# Shaping a nanobody against a SprT-like protein

The target is a SprT-like domain-containing protein from Candidatus Woykebacteria.

Target sequence: MVQINKVYVRFGRTSRTRFGSIRLRSEDNSTLIMVTRMFQNPAFPEEVVDHTLAHELVHYIHGFSSPYPRLHKFPHRGGIIDKEMKDRGMGNLVSYYRKWVNLYAKTL

Starting nanobody, numbered sequentially along the chain: QVQLVESVGGLVQPGDSLRLSCAASGPVLFIFPMAWFRQVPGKEREFVSHIRVIGRIKYADSVEGRFTISRDSAKRTVYLQMNTLAPEDTAAYYCAANTFGLRPQNLARNMGSWGQGTLVTVSS

Here is the predicted structure of the unmutated complex.
Amino acid sequence: MVQINKVYVRFGRTSRTRFGSIRLRSEDNSTLIMVTRMFQNPAFPEEVVDHTLAHELVHYIHGFSSPYPRLHKFPHRGGIIDKEMKDRGMGNLVSYYRKWVNLYAKTL
Amino acid sequence: QVQLVESVGGLVQPGDSLRLSCAASGPVLFIFPMAWFRQVPGKEREFVSHIRVIGRIKYADSVEGRFTISRDSAKRTVYLQMNTLAPEDTAAYYCAANTFGLRPQNLARNMGSWGQGTLVTVSS
């Protein structure tokens, strides 16, 4: 994944259901990736934090909230995020997150 | 592809402090976990510490409380502050990058990129 603008990664607000976000800043054409403040708690697995970041980076390279050409009209349809992650050798994160989120959802 | 360059290590006395740095270069996003390992000649590389871009940190038990890892995204640099050094801390220290998908992050074989290493010697 090649960086083509300034990219910032920060904790955002606490959210139990929305773990990550990506936004292009009009002020300076930088990209801001935010991760839920809930993940400051080390009890949450490292794989979940990594999956959250990788998911937003797939959006970045697909041209969503970045200067890359927009590749998909509907960035969450057809499993395109999971496919991109698997193609890049992150299949273990996809599998881990799927199992984890199913159990996590039962705690809400 | 990321290239990692460690700062020069040193020869120090027991109880001294030393700060190592690791600069990452290349066109790739500086968002992967970064780690420090160390190696005594004739032994396998030993995990020391790792840090994520969002500041989640882990230490080996042998260094926790004495060593501090930190990260400066603007300078694309990771630091290892080593305090209260003892002769058993003598080793070659390596900076490493873990690409996403390599697990666990405390295993040397799972690192995607390595620095050249820098020698830290604590006299006895």
């Amino acid at each position: 994944m090649v960086q083509i603008n300034k990219v910032y990664v920060r904790f955002g607000r606490t959210s139990r259901t929305r773990f990550g976000s990506i936004r292009l800043r009009s002020e300076d054409n930088s990209t801001l990736i935010m991760v839920t403040r809930m993940f400051q708690n080390p009890a949450f697995p490292e794989e979940v934090v990594d999956h959250t970041l990788a998911h937003e980076l797939v959006h970045y390279i697909h041209g969503f909230s970045s200067p890359y050409p927009r590749l998909h009209k509907f960035p969450h349809r057809g499993g395109i995020i999971d496919k991109e992650m698997k193609d890049r050798g992150m299949g273990n994160l996809v599998s881990y997150y799927r199992k984890w989120v199913n159990l996590y959802a039962k705690t809400l | 592809q990321v290239q990692l360059v460690e700062s020069v290590g040193g020869l120090v006395q027991p109880g001294d402090s030393l700060r190592l740095s690791c600069a990452a270069s290349g066109p790739v996003l500086f968002i992967f976990p970064m780690a420090w390992f160390r190696q005594v000649p004739g032994k396998e590389r030993e995990f020391v510490s790792h840090i994520r871009v969002i500041g989640r940190i882990k230490y080996a038990d042998s260094v926790e409380g004495r060593f501090t890892i930190s990260r400066d995204s603007a300078k694309r640099t990771v630091y290892l502050q080593m305090n209260t050094l003892a002769p058993e801390d003598t080793a070659a220290y390596y900076c490493a990058a873990n690409t996403f998908g390599l697990r666990p992050q405390n295993l040397a074989r799972n690192m995607g990129s390595w620095g050249q290493g820098t020698l830290v010697t604590v006299s006895s």

All structures and binding effects here are computational predictions, and none comes from an experiment.

## Round 1: What does p.Arg56Lys do in CDR2?

Prediction: The variant is expected to be a weaker binder than the starting design.

The binder's Arg56 hydrogen-bonds to the target backbone at Pro42 and Phe44 and rests against Pro42 and Val49. With lysine, no reliable binding pose emerges. Lysine keeps the charge, so arginine's broader array of hydrogen-bond donors may be what matters. Arg56 stays.

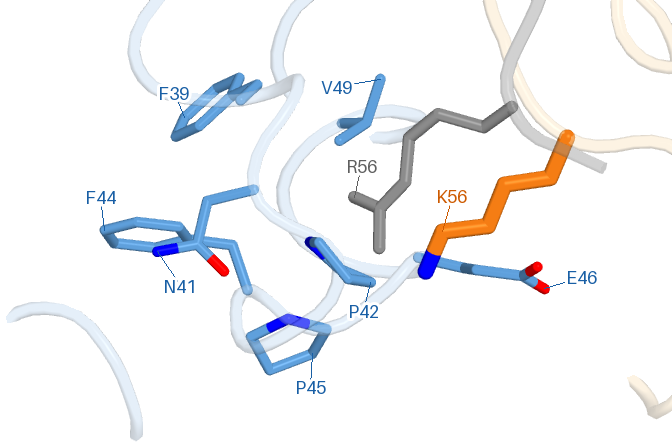
The p.Arg56Lys site, with the old side chain gray, the new one orange and target residues, including Pro42, Phe44 and Val49, blue. Throughout, dashed lines are the polar contacts of just the one model drawn; the text follows the consensus of the predictions, so the two can differ.

## Round 2: How does p.Pro27Thr fare in CDR1?

Prediction: A weaker binder is expected, so the starting design stands.

The binder's Pro27 lies against target Val2 and shares a backbone hydrogen bond with Gln3. The threonine variant cannot be placed with confidence. Proline's rigid ring may hold the loop in shape for meeting the target's N-terminus.

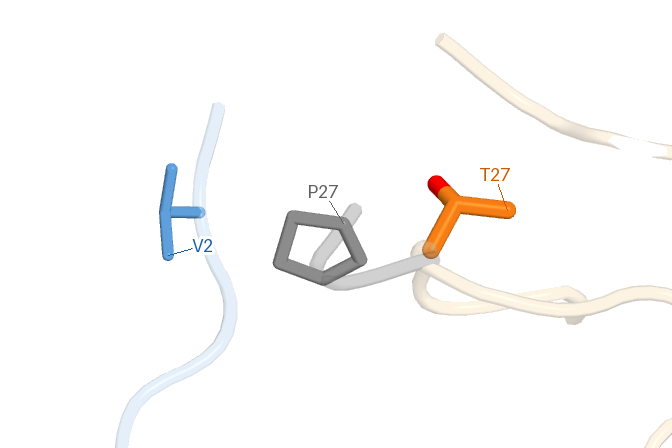
The p.Pro27Thr site beside target Val2, with the variant overlaid on the earlier pose.

## Round 3: What comes of combining p.Ile54Leu, p.Asn98Gly and p.Gln105Leu?

Prediction: This combination is expected to be a stronger binder and becomes the best design so far.

In CDR2, Ile54 contacts target Phe11, Val35 and Val49. Leucine keeps Phe11 and Val35 but trades Val49 for Val9 and Arg10, so its shape may suit these largely hydrophobic strand residues. The binder's Arg56 also leaves target Val49, gaining contact with Glu46 and a hydrogen bond to Asn41's backbone. In CDR3, Gln105's faint contact with target Glu46 and Asp50 goes, and position 98 has no stable partner either way. No single substitution can take the credit.

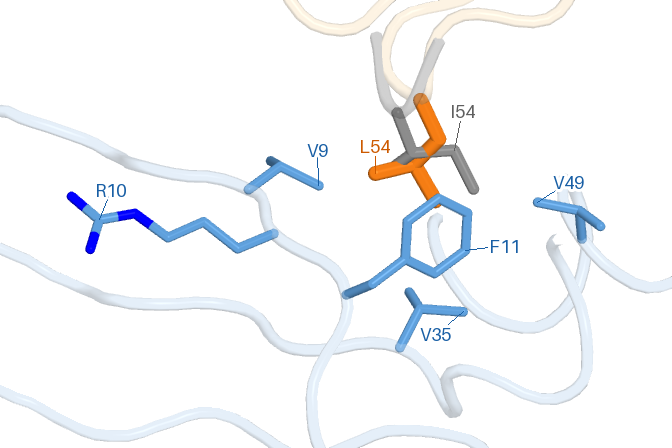
The p.Ile54Leu site among target Val9, Arg10, Phe11, Val35 and Val49.

## Round 4: What is the effect of p.Pro104Ile in CDR3?

Prediction: The result is expected to be a comparable binder to the best design so far.

Neither proline nor isoleucine consistently reaches the target, so the new hydrophobic side chain apparently has nothing there to bury against. Pro104 is retained.

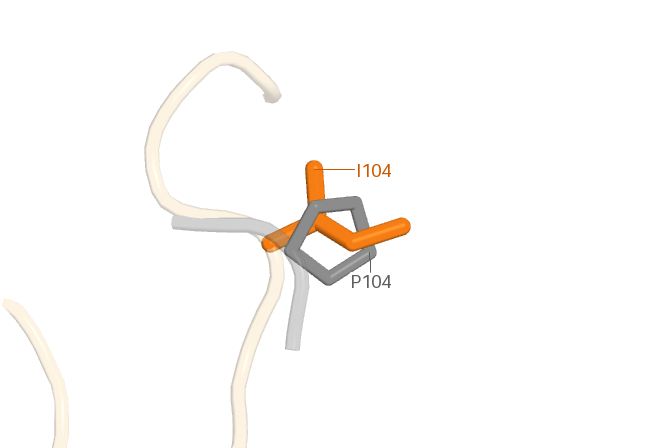
The p.Pro104Ile site, with no target residue near enough to draw.

## Round 5: How does p.Leu105Ser play out in CDR3?

Prediction: Serine is expected to make a weaker binder, and Leu105 stays.

A small polar side chain replaces a hydrophobic one, but neither holds a lasting contact with the target. The contacts do not explain the decline.

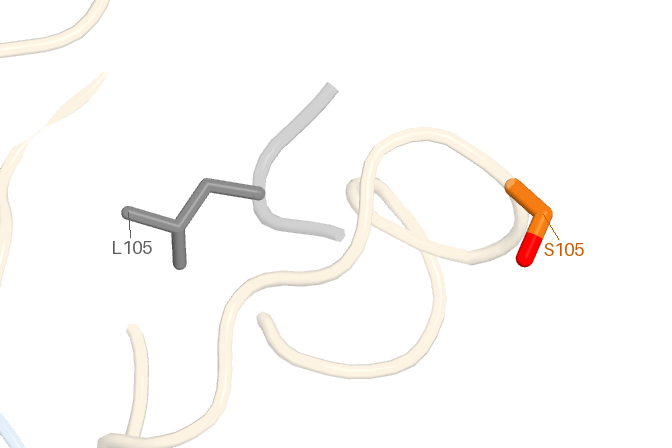
The p.Leu105Ser site, with the old binder overlaid on the new pose and no target residue in range.

## Round 6: What follows from p.Met111Pro in CDR3?

Prediction: This variant is expected to be a weaker binder and is set aside.

Position 111 has no stable target partner before or after. Elsewhere, binder Pro27 gains contact with target Val2, while binder Arg56 loses its hydrogen bond to the backbone of target Asn41. Any effect is probably indirect, perhaps through loop shape.

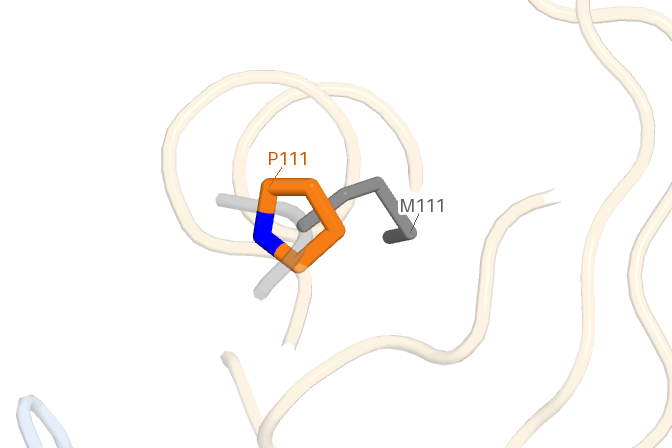
The p.Met111Pro site, with the old binder overlaid on the new pose and no target residue nearby.

## Round 7: What do p.Phe30Ala, p.Leu54Phe and p.Phe100Ile do together?

Prediction: They are expected to yield a much weaker binder, and none is kept.

Beforehand, Phe30 in CDR1 grazes target Gln3, Leu54 sits on the target's strands, and Phe100 in CDR3 meets target Asp50, Leu53, Leu57 and Met90. Afterward, the model finds no dependable pose. Removing aromatic rings at 30 and 100 while adding one at 54 may spoil the fit, but these effects cannot be separated.

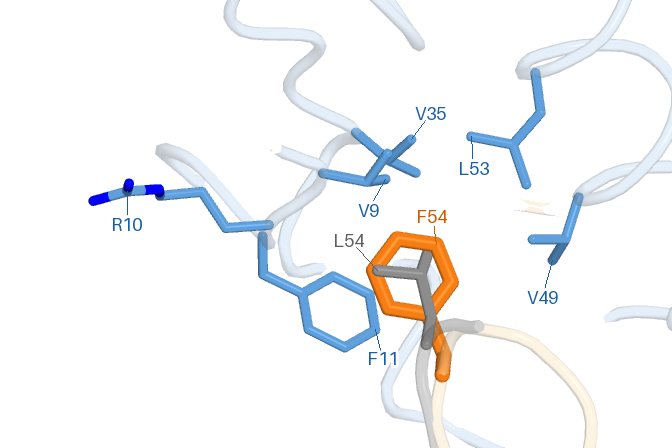
The p.Leu54Phe site with target residues including Val9, Phe11, Val35 and Leu53.

## Round 8: What happens with p.Phe100Val?

Prediction: A weaker binder is expected, so Phe100 remains.

Valine keeps contact with target Asp50 and picks up Ala54, but gives up Leu53, Leu57 and Met90. It is hydrophobic like phenylalanine, yet seems too short to span this patch.

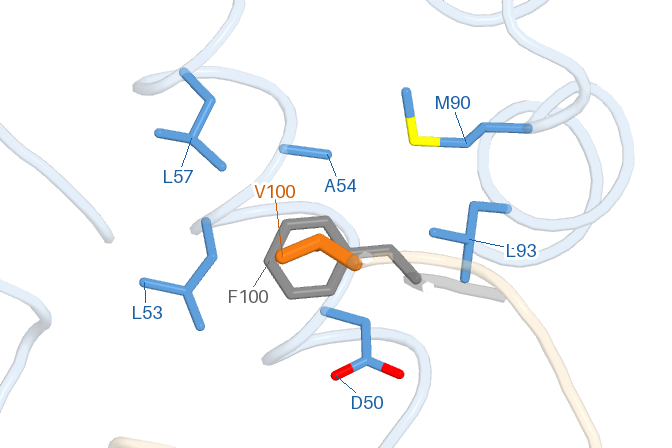
The p.Phe100Val site facing target Asp50, Leu53, Ala54, Leu57, Met90 and Leu93.

## Round 9: How does the design respond to p.Pro33Leu in CDR1?

Prediction: It is expected to be a stronger binder, and Leu33 is carried forward.

Neither residue at 33 steadily engages the target, but the loop's other contacts change. Binder Leu29 gains target Val2, and binder Phe30 gains target Val9 and Leu57, while binder Ile31 lets go of Leu57. Removing proline's backbone constraint may let CDR1 present its hydrophobic side chains more favorably.

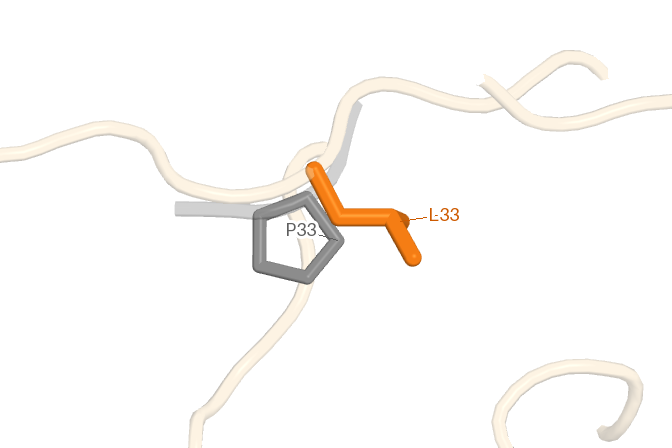
The p.Pro33Leu site, with no target residue close enough to show.

## Round 10: What results from p.Leu29Ala, p.Leu54Phe and p.Arg103Lys?

Prediction: The trio is expected to produce a much weaker binder and is dropped.

Binder Leu29 contacts target Met1, Val2, Gln3, Leu57 and Tyr60, with a backbone hydrogen bond to Met1. Alanine manages only Val7 and a backbone hydrogen bond to Gln3, while binder Phe30 leaves target Val9 for Met1, Gln3 and Tyr60. Binder Phe54 keeps the strand contacts and adds target Val49, and Lys103 in CDR3 preserves the salt bridge to target Asp50. Losing Leu29 is a plausible cause, though it is not tested alone.

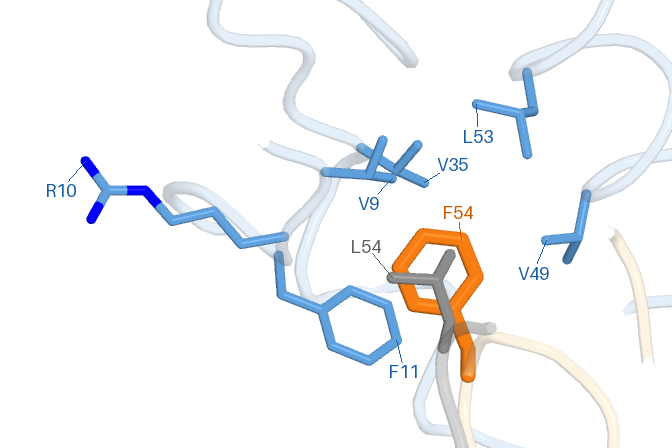
The p.Leu54Phe site with target residues including Val9, Phe11, Val35 and Val49.

## Round 11: How do p.Gly98Asn, p.Leu105Ser and p.Met111Pro act together in CDR3?

Prediction: A stronger binder is expected, and all three enter the best design so far.

Positions 98 and 111 still lack stable target partners, and 105 merely brushes target Glu47 instead of Asp50. Binder Phe100 gains target Ile61, while binder Leu29 loses its packing with target Met1. These small shifts hardly explain the gain. Ser105 and Pro111 each fare worse alone, but now accompany each other, Leu33 and the restored Asn98, which suggests that context matters.

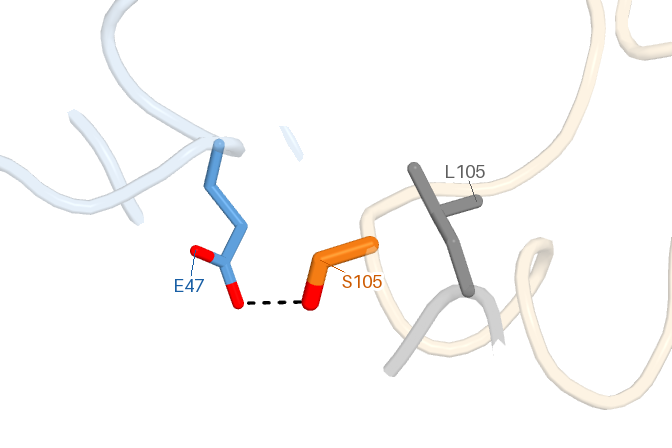
The p.Leu105Ser site near target Glu47, with the old binder overlaid on the new pose.

## Round 12: What does p.Arg103Lys do by itself?

Prediction: The variant is expected to be a similar binder, and Arg103 stays.

In this model arginine only skims target Gly89. Lysine settles against it more fully, and binder Leu107 gains contact with target Asp50. Either long, positively charged side chain appears acceptable.

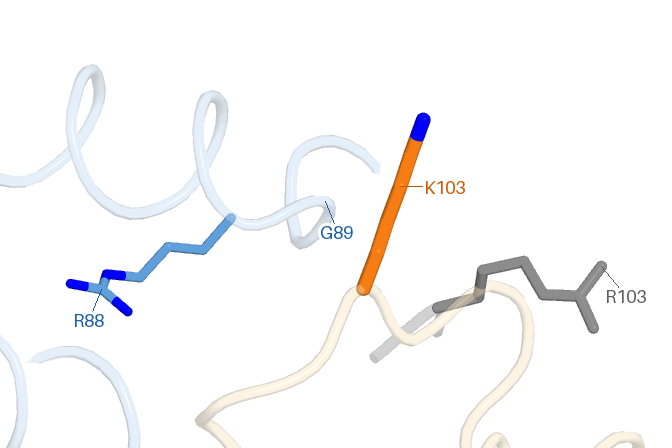
The p.Arg103Lys site near target Arg88 and Gly89, with the old binder overlaid on the new pose.

## Round 13: How does p.Phe30Trp fare in CDR1?

Prediction: Tryptophan is expected to make a much weaker binder and is not adopted.

It keeps phenylalanine's contacts with target Val9 and Leu57 and adds Val7. However, neighboring binder Leu29 loses target Leu57, Ile61 and its backbone hydrogen bond to Gln3. The larger ring may displace Leu29, a cost apparently not repaid by new links from binder Gly101 to target Met1 and binder Pro104 to target Arg88.

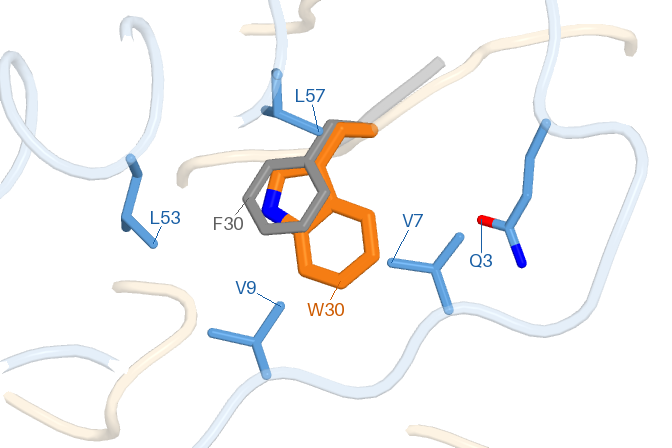
The p.Phe30Trp site among target Gln3, Val7, Val9, Leu53 and Leu57.

## Round 14: What is the effect of p.Ala108Leu in CDR3?

Prediction: A binder of about equal strength is expected, so Ala108 is retained.

Neither side chain makes persistent contact with the target, which may be why the added bulk matters so little.

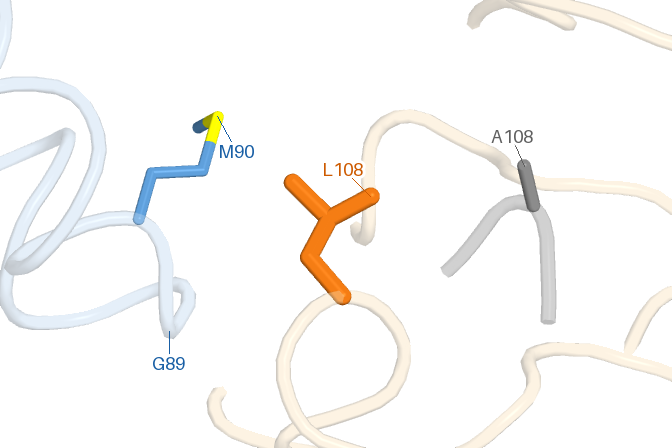
The p.Ala108Leu site with target Gly89 and Met90, the old binder overlaid on the new pose.

## Round 15: What comes of p.Phe100Lys, p.Pro104Asn and p.Ala108Pro?

Prediction: This CDR3 variant is expected to be a comparable binder and is not carried forward.

Binder Phe100 nestles among target Ala54, Leu57, Val58, Ile61, Arg88 and Met90, whereas lysine only grazes Arg88, Gly89, Met90 and Leu93. Position 104 loses target Leu93, and 108 remains without a stable partner. The pose shifts: binder Phe30 and Phe32 reach target Met90, while binder Leu29 loses its backbone hydrogen bonds to the target's N-terminus. The new arrangement may offset the missing ring.

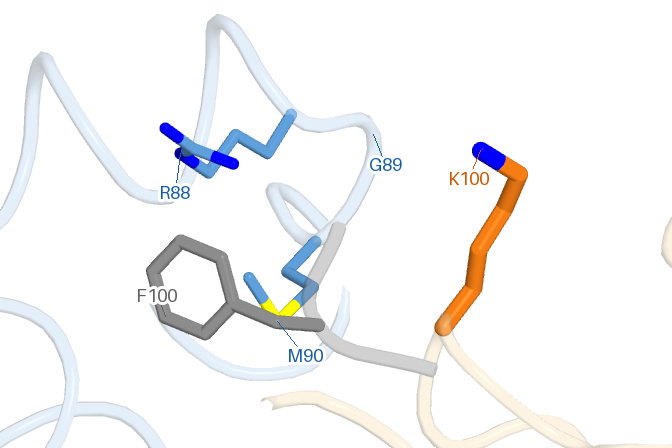
The p.Phe100Lys site near target Arg88, Gly89 and Met90, with the old binder overlaid on the new pose.

## Round 16: What happens with p.Leu107Pro in CDR3?

Prediction: The variant is expected to be a much stronger binder and becomes the best design so far.

Neither residue at 107 holds on to the target, but binder Arg103 gains packing and a salt bridge with target Asp50, as binder Arg52 loses its own bridge there. Binder Phe32 leaves target Ala54, and binder Arg56 loses a hydrogen bond to target Phe39's backbone. Proline may stiffen CDR3 in a useful shape, though the contacts alone do not explain so large a gain.

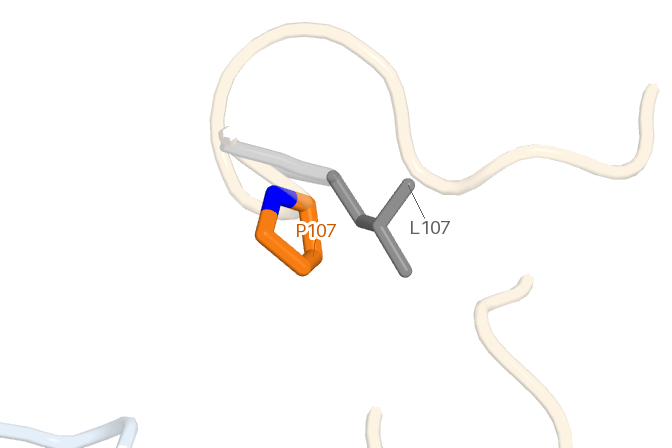
The p.Leu107Pro site, with no target residue within drawing range.

## Round 17: What does p.Phe100Lys do by itself?

Prediction: A much weaker binder is expected, and Phe100 stays.

The ring's contacts with target Ala54, Leu57, Arg88 and Met90 give way to lysine's contact with Gly89. The pose moves, bringing binder Phe30 onto target Val58, Ile61 and Arg88 and drawing binder Leu29 off target Val2 and Ile61. A charged side chain probably suits this oily patch poorly, a cost that the different CDR3 sequence in round 15 may mask.

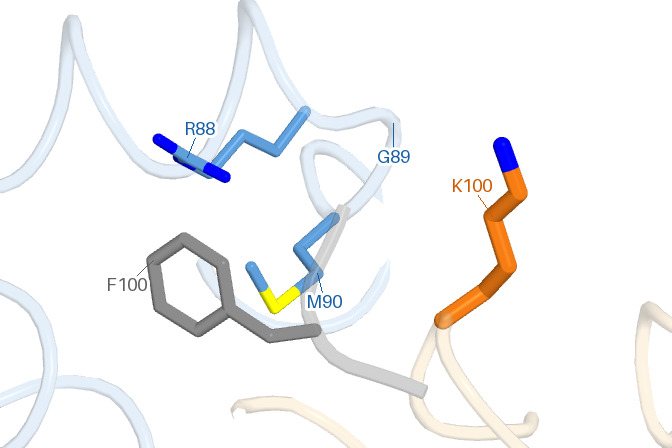
The p.Phe100Lys site beside target Arg88, Gly89 and Met90, with the old binder overlaid on the new pose.

## Round 18: How does p.Phe100Tyr play out?

Prediction: Tyrosine is expected to give a much weaker binder and is not kept.

It loses phenylalanine's contacts with target Ala54 and Leu57 and only brushes Arg88, Met90 and Leu93. Binder Leu29 and Arg103 also lose packing, although binder Phe32, Arg52 and Arg56 gain interactions. The added hydroxyl may be costly to bury, keeping the ring from seating.

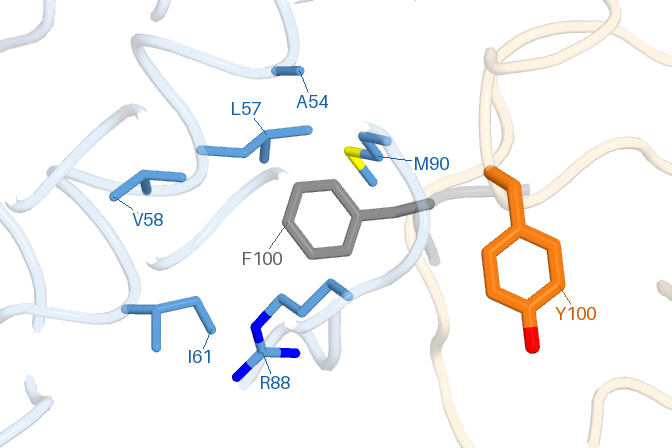
The p.Phe100Tyr site among target Ala54, Leu57, Val58, Ile61, Arg88 and Met90.

## The best design and what the target favors

The overall best design comes from round 16 and is expected to be a much stronger binder than the starting nanobody, with a confidently modelled interface. It carries p.Pro33Leu, p.Ile54Leu, p.Gln105Ser, p.Leu107Pro and p.Met111Pro.

Final sequence: QVQLVESVGGLVQPGDSLRLSCAASGPVLFIFLMAWFRQVPGKEREFVSHIRVLGRIKYADSVEGRFTISRDSAKRTVYLQMNTLAPEDTAAYYCAANTFGLRPSNPARNPGSWGQGTLVTVSS

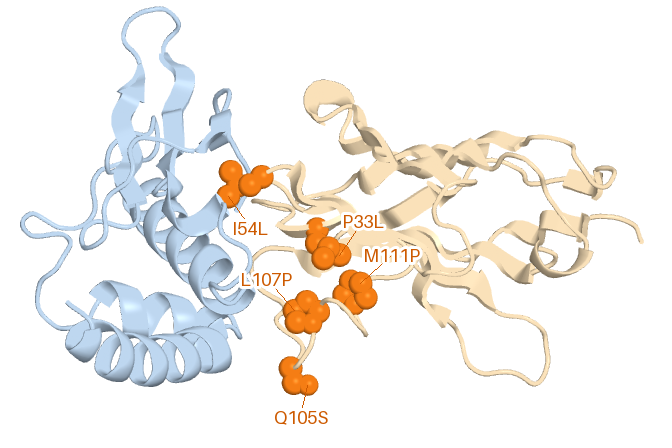
The final complex, with the target pale blue, the binder pale orange and side chains that differ from the start as orange spheres.

The predictions favor well-fitted hydrophobic side chains in all three loops. Binder Leu29 hydrogen-bonds through its backbone to the target's N-terminus and reaches target Leu57, Tyr60 and Ile61. Binder Phe30 spans target Val9 and Leu57, while binder Phe32 meets target Asp50 and Leu53. Binder Leu54 covers the target strands at Val9, Arg10, Phe11 and Val35, and binder Phe100 sits among target Ala54, Leu57, Arg88 and Met90.

They also favor positive charge facing the target's acidic helix. The binder's Arg52 and Arg56 form salt bridges with target Glu46, and its Arg103 with target Asp50. Lysine appears tolerated at 103, at least before Pro107 arrives, but not at 56, where arginine also hydrogen-bonds to the target backbone. Loop shape seems to count too: the predictions prefer proline at 27 and 107 and leucine at 33, even though 33 and 107 make no lasting contact with the target.

The predictions argue against tryptophan at 30 and smaller, hydroxyl-bearing or positively charged replacements for Phe100. Alanine at 29 or 30 and phenylalanine at 54 also call for caution, though they appear only in combinations.